Mutating a minibinder against bacterial 3-isopropylmalate dehydratase

Target, 3-isopropylmalate dehydratase: MALGKIEKVIGQAVPIPGDDIDTDRIIPARFLKCVTFDALGEQLFYDVRFDEDGKSLNFPIDQPQYKGANIIVSGNNFGCGSSREHAPQSIKKAGFDAVIAGSYAEIFFGNCTTLGIVCAEASDEVRASLMKAIAENPSEKMEIDVASSKVLFNGNSYDVSIKPNSKSAFLAGNYDSLADLLARMSKVKELEAGLKYSFKS

Starting binder, 80 residues: SRERALREAREELAKMQDIQELYRELTFMAAYLIEQFEANGGSEADLRTLRRAYRENRASVARLGRYIREMRARIARLEQ

Backbone model:
Amino acid sequence: MALGKIEKVIGQAVPIPGDDIDTDRIIPARFLKCVTFDALGEQLFYDVRFDEDGKSLNFPIDQPQYKGANIIVSGNNFGCGSSREHAPQSIKKAGFDAVIAGSYAEIFFGNCTTLGIVCAEASDEVRASLMKAIAENPSEKMEIDVASSKVLFNGNSYDVSIKPNSKSAFLAGNYDSLADLLARMSKVKELEAGLKYSFKS
Amino acid sequence: SRERALREAREELAKMQDIQELYRELTFMAAYLIEQFEANGGSEADLRTLRRAYRENRASVARLGRYIREMRARIARLEQ
Repeated sequence: MALGKIEKVIGQAVPIPGDDIDTDRIIPARFLKCVTFDALGEQLFYDVRFDEDGKSLNFPIDQPQYKGANIIVSGNNFGCGSSREHAPQSIKKAGFDAVIAGSYAEIFFGNCTTLGIVCAEASDEVRASLMKAIAENPSEKMEIDVASSKVLFNGNSYDVSIKPNSKSAFLAGNYDSLADLLARMSKVKELEAGLKYSFKS
Repeated sequence: SRERALREAREELAKMQDIQELYRELTFMAAYLIEQFEANGGSEADLRTLRRAYRENRASVARLGRYIREMRARIARLEQ
């Protein structure tokens, strides 16, 4: 990870309850062809944030008490569905540095690590306690300590887990993200080389 | 036959569209990494590599766009 070390994430949390929040929920696929990189953050959760006329549906990240939050607390199987990088990218571009969920889809989790998004896993009991505490104290800052795998909030300490490979990458600040980009580029070039029709460049 | 040619052209078009989308995703990733390396004091060698990757992926998106337009024209001719 060429992003530097990530030892802690500090900031305001927003509860986004629900299991199986898929990548289409996180960022609708229709925005991928028509939206610039800079605009990806604005389209985060678009279809549950706005109705057909563009009116707010008062989704948690749009509520005044959670404005500016950089930590999501959510349910199981977060980021399921599509294997595309765009969902973690929209989360990061919207200003989120961490997610605390019950579990993650494997490919989504890997993409988050590459982007410097800390993905912590917590039990149902811990997440229920955190969501209640956050709702009761929405402006209170949360601290996620990567090395100890603990969350500090409102004077309490909560046990979470961070997968060992991801934790090591964050604490070491290694440059795997550049190598990963180059490896993915090589694979797509192989797919292009397999096309039957070749046009003069 | 005409039906076979159409089927093959449509399959190829779908592959071209998938590949173009992958290049778009890599363009987004490169742009994000450039931003982060600049903010966190990344080396100039890494930044040069990232900027080259960004330019190459953008160029590939455009190249696949040309392939897609040409394949759509071929499909249109075959449908007549």

Two binder helices lie against the target's Ser177–Glu192 stretch and the loop running on to Phe199. The first also reaches target Phe37, Lys93 and Leu115. All structures and effects described here are computational predictions, not measurements. Each step mutates the reference, meaning the best design so far.

Step 1 is Glu21Asp, where the glutamate only grazes target Leu32. With this mutation, the binder likely ranks above the reference, and replaces it. Asp21 packs against Leu32, and binder Glu25 gains hydrogen bonds to target Glu85 and Gln89. The shorter side chain may let this stretch settle closer.

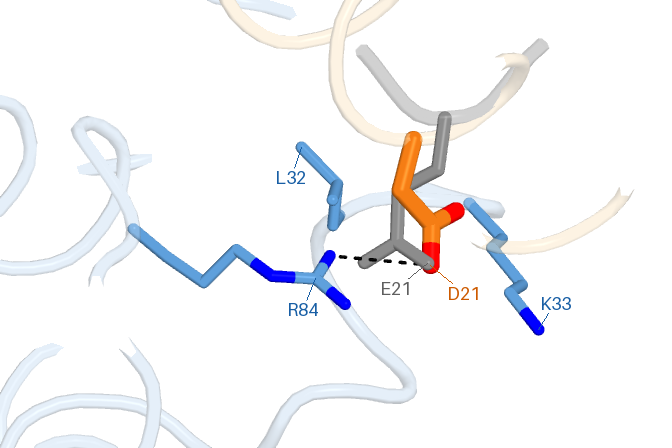
Glu21Asp near target Leu32, Lys33 and Arg84, with the old side chain gray, the new orange and target residues blue. Dashes in these pictures mark polar contacts in a single prediction; the text follows the consensus of the predictions, so the two can differ.

Step 2 pairs Leu26Phe with Glu56Pro. The leucine rests on target Leu181, Arg184, Met185 and Val188, and the glutamate forms a salt bridge with target Lys189. So mutated, the binder is predicted to bind less strongly. Phe26 keeps the same neighbors, but Pro56 loses the bridge and may distort its helix.

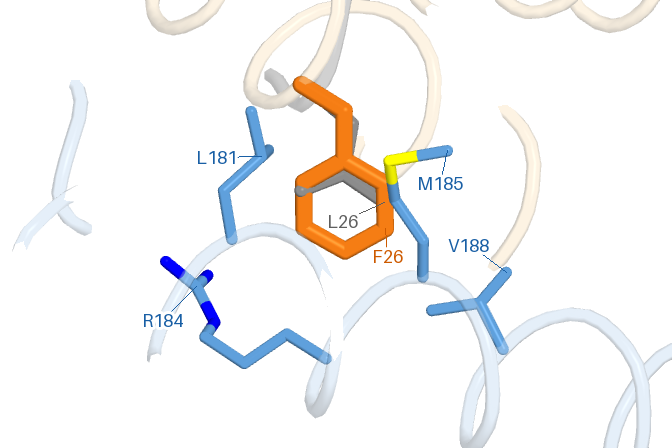
Leu26Phe beside target Leu181, Arg184, Met185 and Val188.

Step 3, Arg63Lys, changes a salt-bridge partner of target Glu192. Predicted binding is preserved, and the reference stands. Lysine makes the same bridge, so either positive side chain seems adequate.

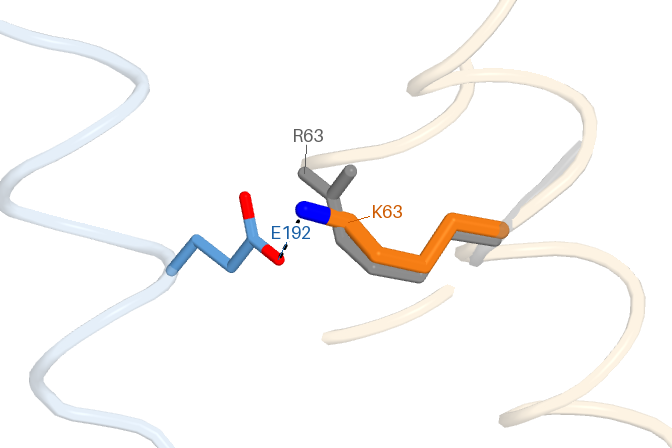
Arg63Lys beside target Glu192.

Step 4 combines Arg24Gln, Glu25Asp, Glu56Tyr and Leu64His. On the target, the old residues touch, respectively, Leu32 and Lys33; Leu32, Arg84–His86 and Gln89; Lys189; and Glu192. Affinity will probably stay put, so none is kept. Two salt bridges go, but so does a repulsion from Lys33, while Asp25 retains its hydrogen bonds and His64 adds one to Glu192. These effects may cancel.

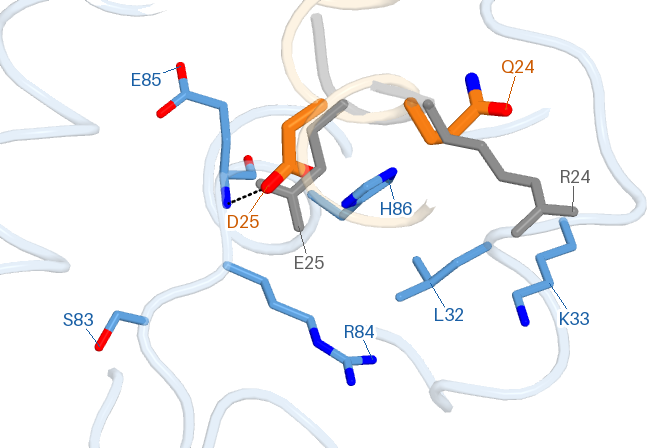
Glu25Asp and Arg24Gln near target Leu32, Lys33 and Ser83–His86.

Step 5 is Glu70Arg, at a residue lying against target Phe199. The modelled complex is about equally stable, and the reference is unchanged. Arginine keeps the contact and adds a hydrogen bond to Phe199's backbone, suggesting that charge matters little here.

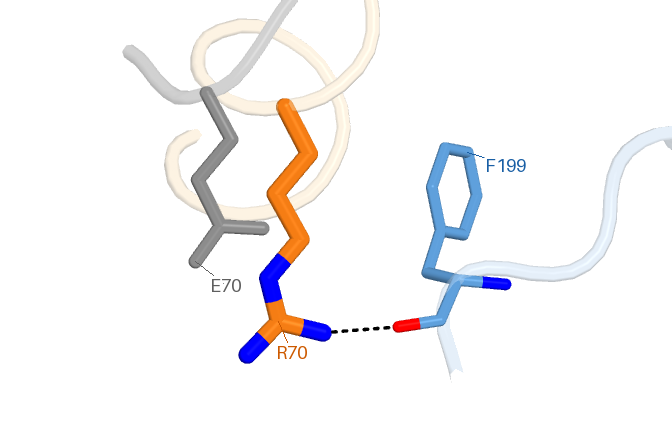
Glu70Arg beside target Phe199.

Step 6 joins Ile19Gln and Glu25Leu. The isoleucine sits against target Leu191, Glu192 and Leu195, while the glutamate bridges to target Arg84 and hydrogen-bonds to Glu85, His86 and Gln89. This binder likely ranks far below the reference. It cannot be placed reliably, so its contacts are unknown. Putting a polar group on a greasy patch, or a greasy group in a polar network, could each be responsible.

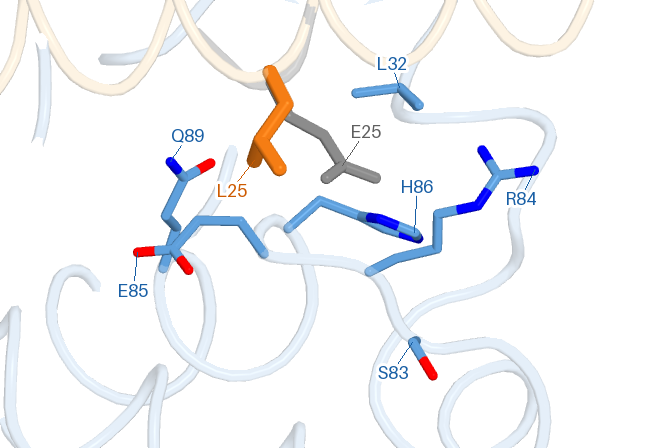
Glu25Leu, overlaid on the earlier design's pose, near target Leu32, Ser83–His86 and Gln89.

Step 7, Tyr23Phe, alters a residue that touches target Val188 and hydrogen-bonds to Glu192. The binder is expected to bind about as strongly, and the reference stays. Phe23 lies against Val188 and Lys189, so the ring seems to matter more than the hydroxyl.

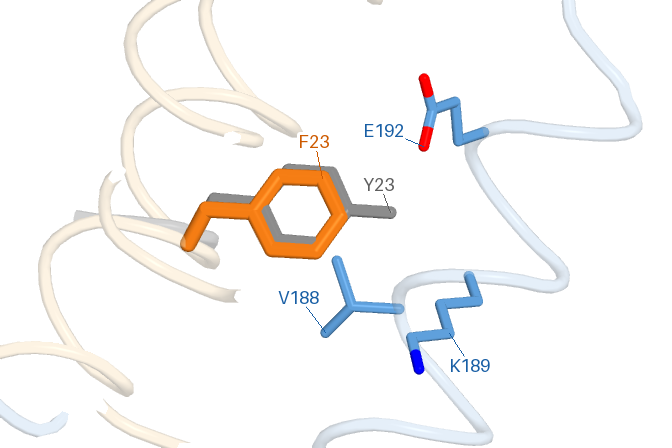
Tyr23Phe beside target Val188, Lys189 and Glu192.

Step 8 is Met29His, where the methionine contacts target Asp180 and Leu181. Predicted binding is improved, making this the reference. Histidine keeps Leu181, reaches target Thr114 and Leu115, and hydrogen-bonds to Glu85. A compact polar ring probably suits this mix of greasy and charged neighbors.

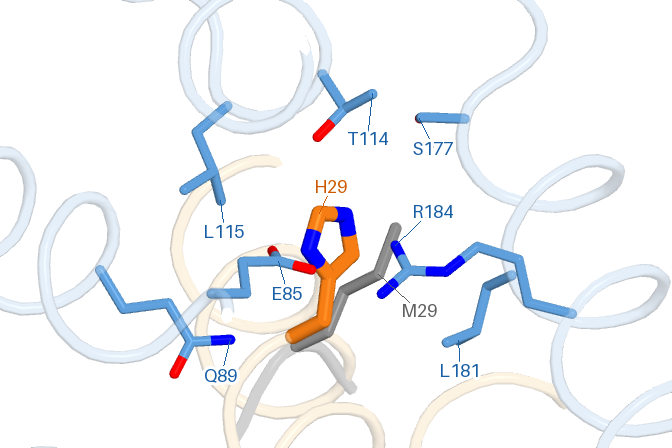
Met29His among target Glu85, Gln89, Thr114, Leu115 and Leu181.

Step 9 makes Met16Tyr, Phe28Pro, Ala30Glu and Phe37Ile. Met16 touches target Leu195 and Phe199, and Phe28 covers target Phe37, Leu40 and Gln89. Binder Ala30 and Phe37 only brush the target's Ser177–Leu181 stretch. Affinity will probably fall sharply. Pro28 loses Leu40, Tyr16 trades Phe199 for Tyr197, and Glu30 meets hydrophobic Leu181. A proline within the main binding helix is a natural suspect, though untested alone.

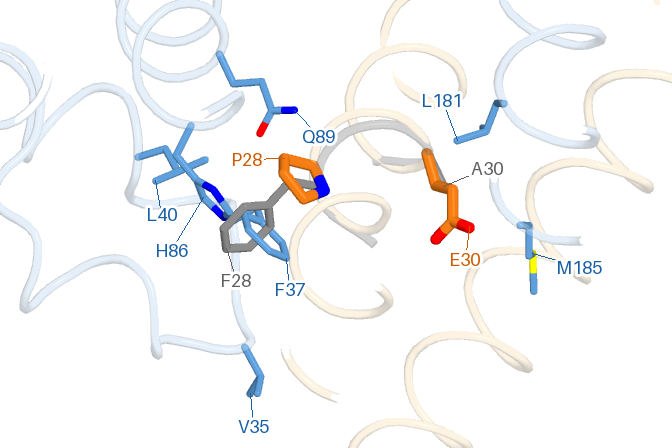
Phe28Pro and Ala30Glu near target Phe37, Leu40, His86, Gln89 and Leu181.

Step 10 brings Leu26Asp, His29Thr, Tyr32Trp and Glu70Lys. On the target, Leu26 covers the Leu181–Val188 patch, His29 bonds to Glu85, Tyr32 touches Phe37, Lys92 and Leu115, and Glu70 meets Phe199. The predicted complex is less stable. Asp26 bridges to target Arg184 but loses Val188 and approaches the like charge of Glu85, while Thr29 gives up Thr114 and Leu115. The lost packing may outweigh the new polar bonds.

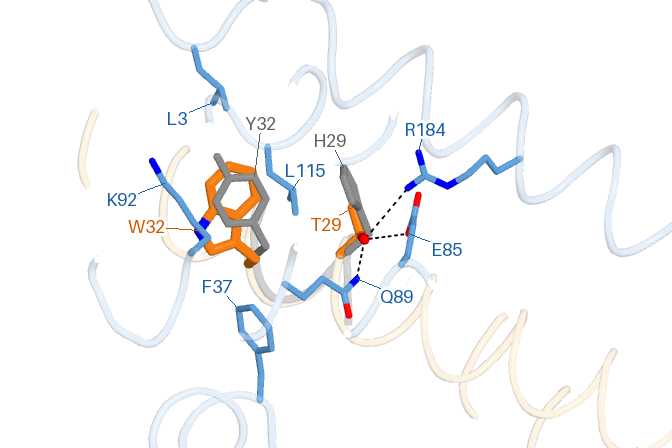
Tyr32Trp and His29Thr near target Phe37, Glu85, Gln89, Lys92 and Leu115.

Step 11 pairs Glu12Ser with Leu64Phe. The glutamate lies along target Leu195–Tyr197, hydrogen-bonding to the backbone, and the leucine touches target Glu192. The binder likely ranks alongside the reference, which remains. Ser12 loses nearly all contact, while Phe64 adds Leu195. Either those bonds matter little or the ring compensates.

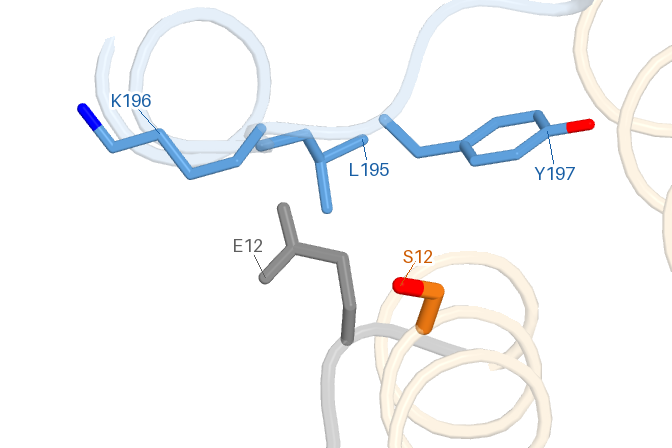
Glu12Ser beside target Leu195, Lys196 and Tyr197.

Step 12 combines Arg24Asp and Tyr32Phe. The arginine lies against target Lys33, and the tyrosine touches target Phe37, Lys92 and Leu115, hydrogen-bonding to Leu115's backbone. The binder is predicted to bind more strongly and becomes the reference. Asp24 gains a hydrogen bond to target His86, while Phe32 keeps the packing without the hydroxyl's bond. An acid plausibly suits Lys33 better, but neither mutation is tested alone.

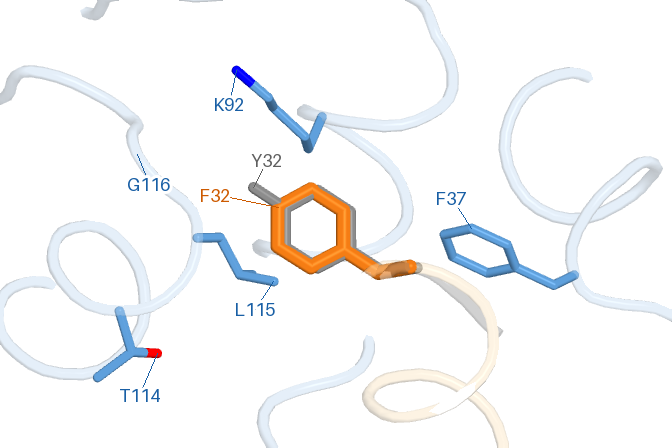
Tyr32Phe among target Phe37, Lys92 and Thr114–Gly116.

Step 13 makes Asp18Glu, Asp24Arg, His29Tyr and Glu70Arg. The old residues engage, respectively, target Arg84, Lys33 and His86, Glu85, and Phe199. Predicted binding is impaired. Glu18 loses a salt bridge, Arg24 puts positive charge beside Lys33, and Tyr29 leaves Glu85 for target Asp180. Since Glu70Arg was neutral alone, these three are likelier causes.

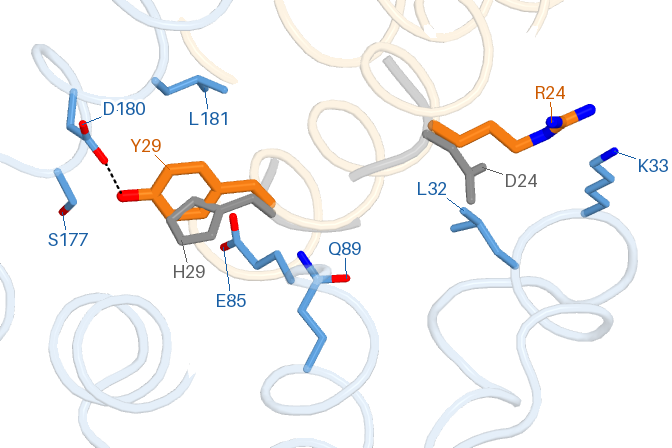
His29Tyr and Asp24Arg near target Leu32, Lys33, Glu85, Asp180 and Leu181.

Step 14 combines Ile19Ala, Asp24Ala, Glu35Lys and Arg63Gly. Ile19 sits on target Leu191 and Leu195, Asp24 bonds to target His86, and Glu35 and Arg63 bridge to target Lys93 and Glu192. Affinity will probably drop steeply. The alanines and glycine make little or no contact, and Lys35 gains a bridge to target Asp38 but faces Lys93's like charge. Several losses probably add up.

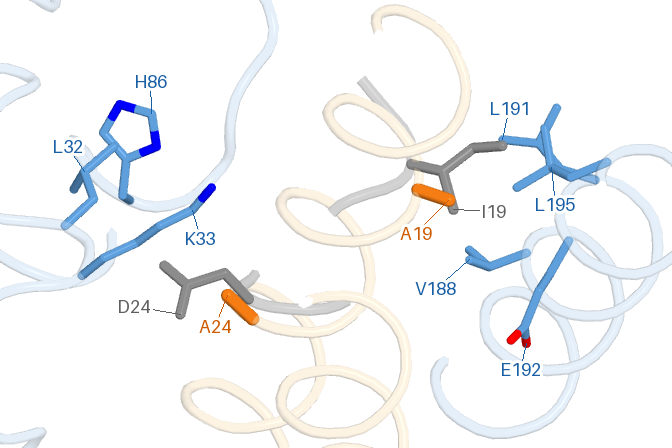
Ile19Ala and Asp24Ala near target Lys33, His86, Val188, Leu191 and Leu195.

Step 15 brings Tyr23Phe, Asp46Arg, Asn57Ser and Tyr67Phe. The old residues touch, respectively, target Val188 and Glu192, Leu178, Met185, and Phe199. The modelled complex is less stable. Both rings still pack, Arg46 bridges to target Asp176, and Ser57 hardly reaches Met185. That lost contact may contribute, but the contacts give no clear explanation.

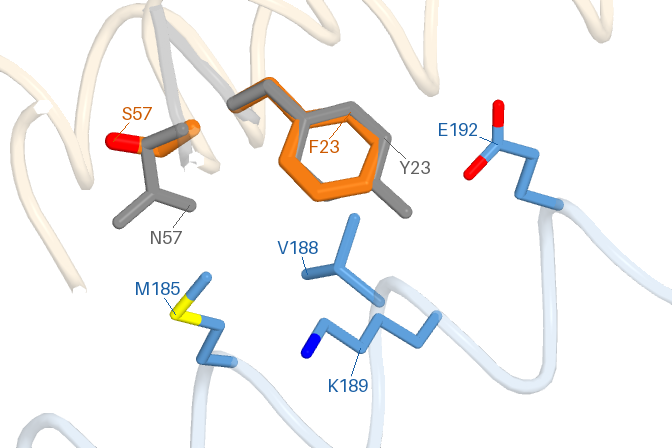
Tyr23Phe and Asn57Ser near target Met185, Val188, Lys189 and Glu192.

Step 16 makes Leu22Lys, Phe37Ile, Arg63Lys and Arg72Gln. The first three old residues contact target Val188, Met1 and Glu192, respectively, while Arg72 has no lasting partner. The binder likely ranks above the reference and replaces it. Lys22 adds target Leu191, presumably through its long carbon chain, Ile37 and Lys63 keep their partners, and Gln72 stays clear. No single mutation can be credited.

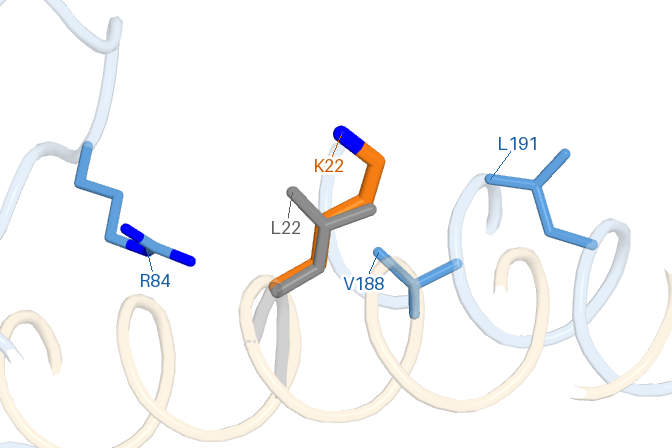
Leu22Lys near target Arg84, Val188 and Leu191.

This design is the best overall, predicted to bind far better than the start. It carries Glu21Asp, Leu22Lys, Arg24Asp, Met29His, Tyr32Phe, Phe37Ile, Arg63Lys and Arg72Gln.

Final binder: SRERALREAREELAKMQDIQDKYDELTFHAAFLIEQIEANGGSEADLRTLRRAYRENRASVAKLGRYIREMQARIARLEQ

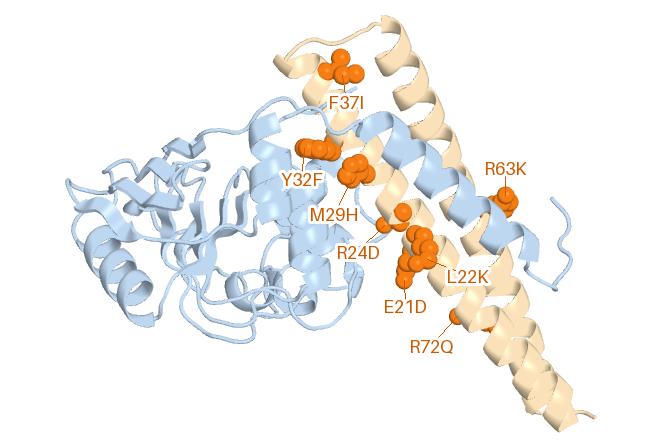
The final complex, with the target pale blue, the binder pale orange and side chains that differ from the start as orange spheres.

The predictions favor a binder whose first helix covers the target's hydrophobic patches: Ile19 on Leu191 and Leu195, Leu26 on Leu181 through Val188, and aromatic rings at 23, 28 and 32, the latter two against target Phe37. Between these patches, they favor acids at binder positions 21, 24 and 25, facing target Lys33, Arg84 and His86, and histidine at 29, bonded to target Glu85. The single mutations support Asp21 and His29 most directly. Binder position 63 takes either arginine or lysine opposite target Glu192, and 70 tolerates either charge.

On the weaker evidence of combined mutations, the predictions disfavor proline within the helices, small or polar residues at 19, an acid at 26, leucine at 25, and positive charges facing target Lys33 or Lys93.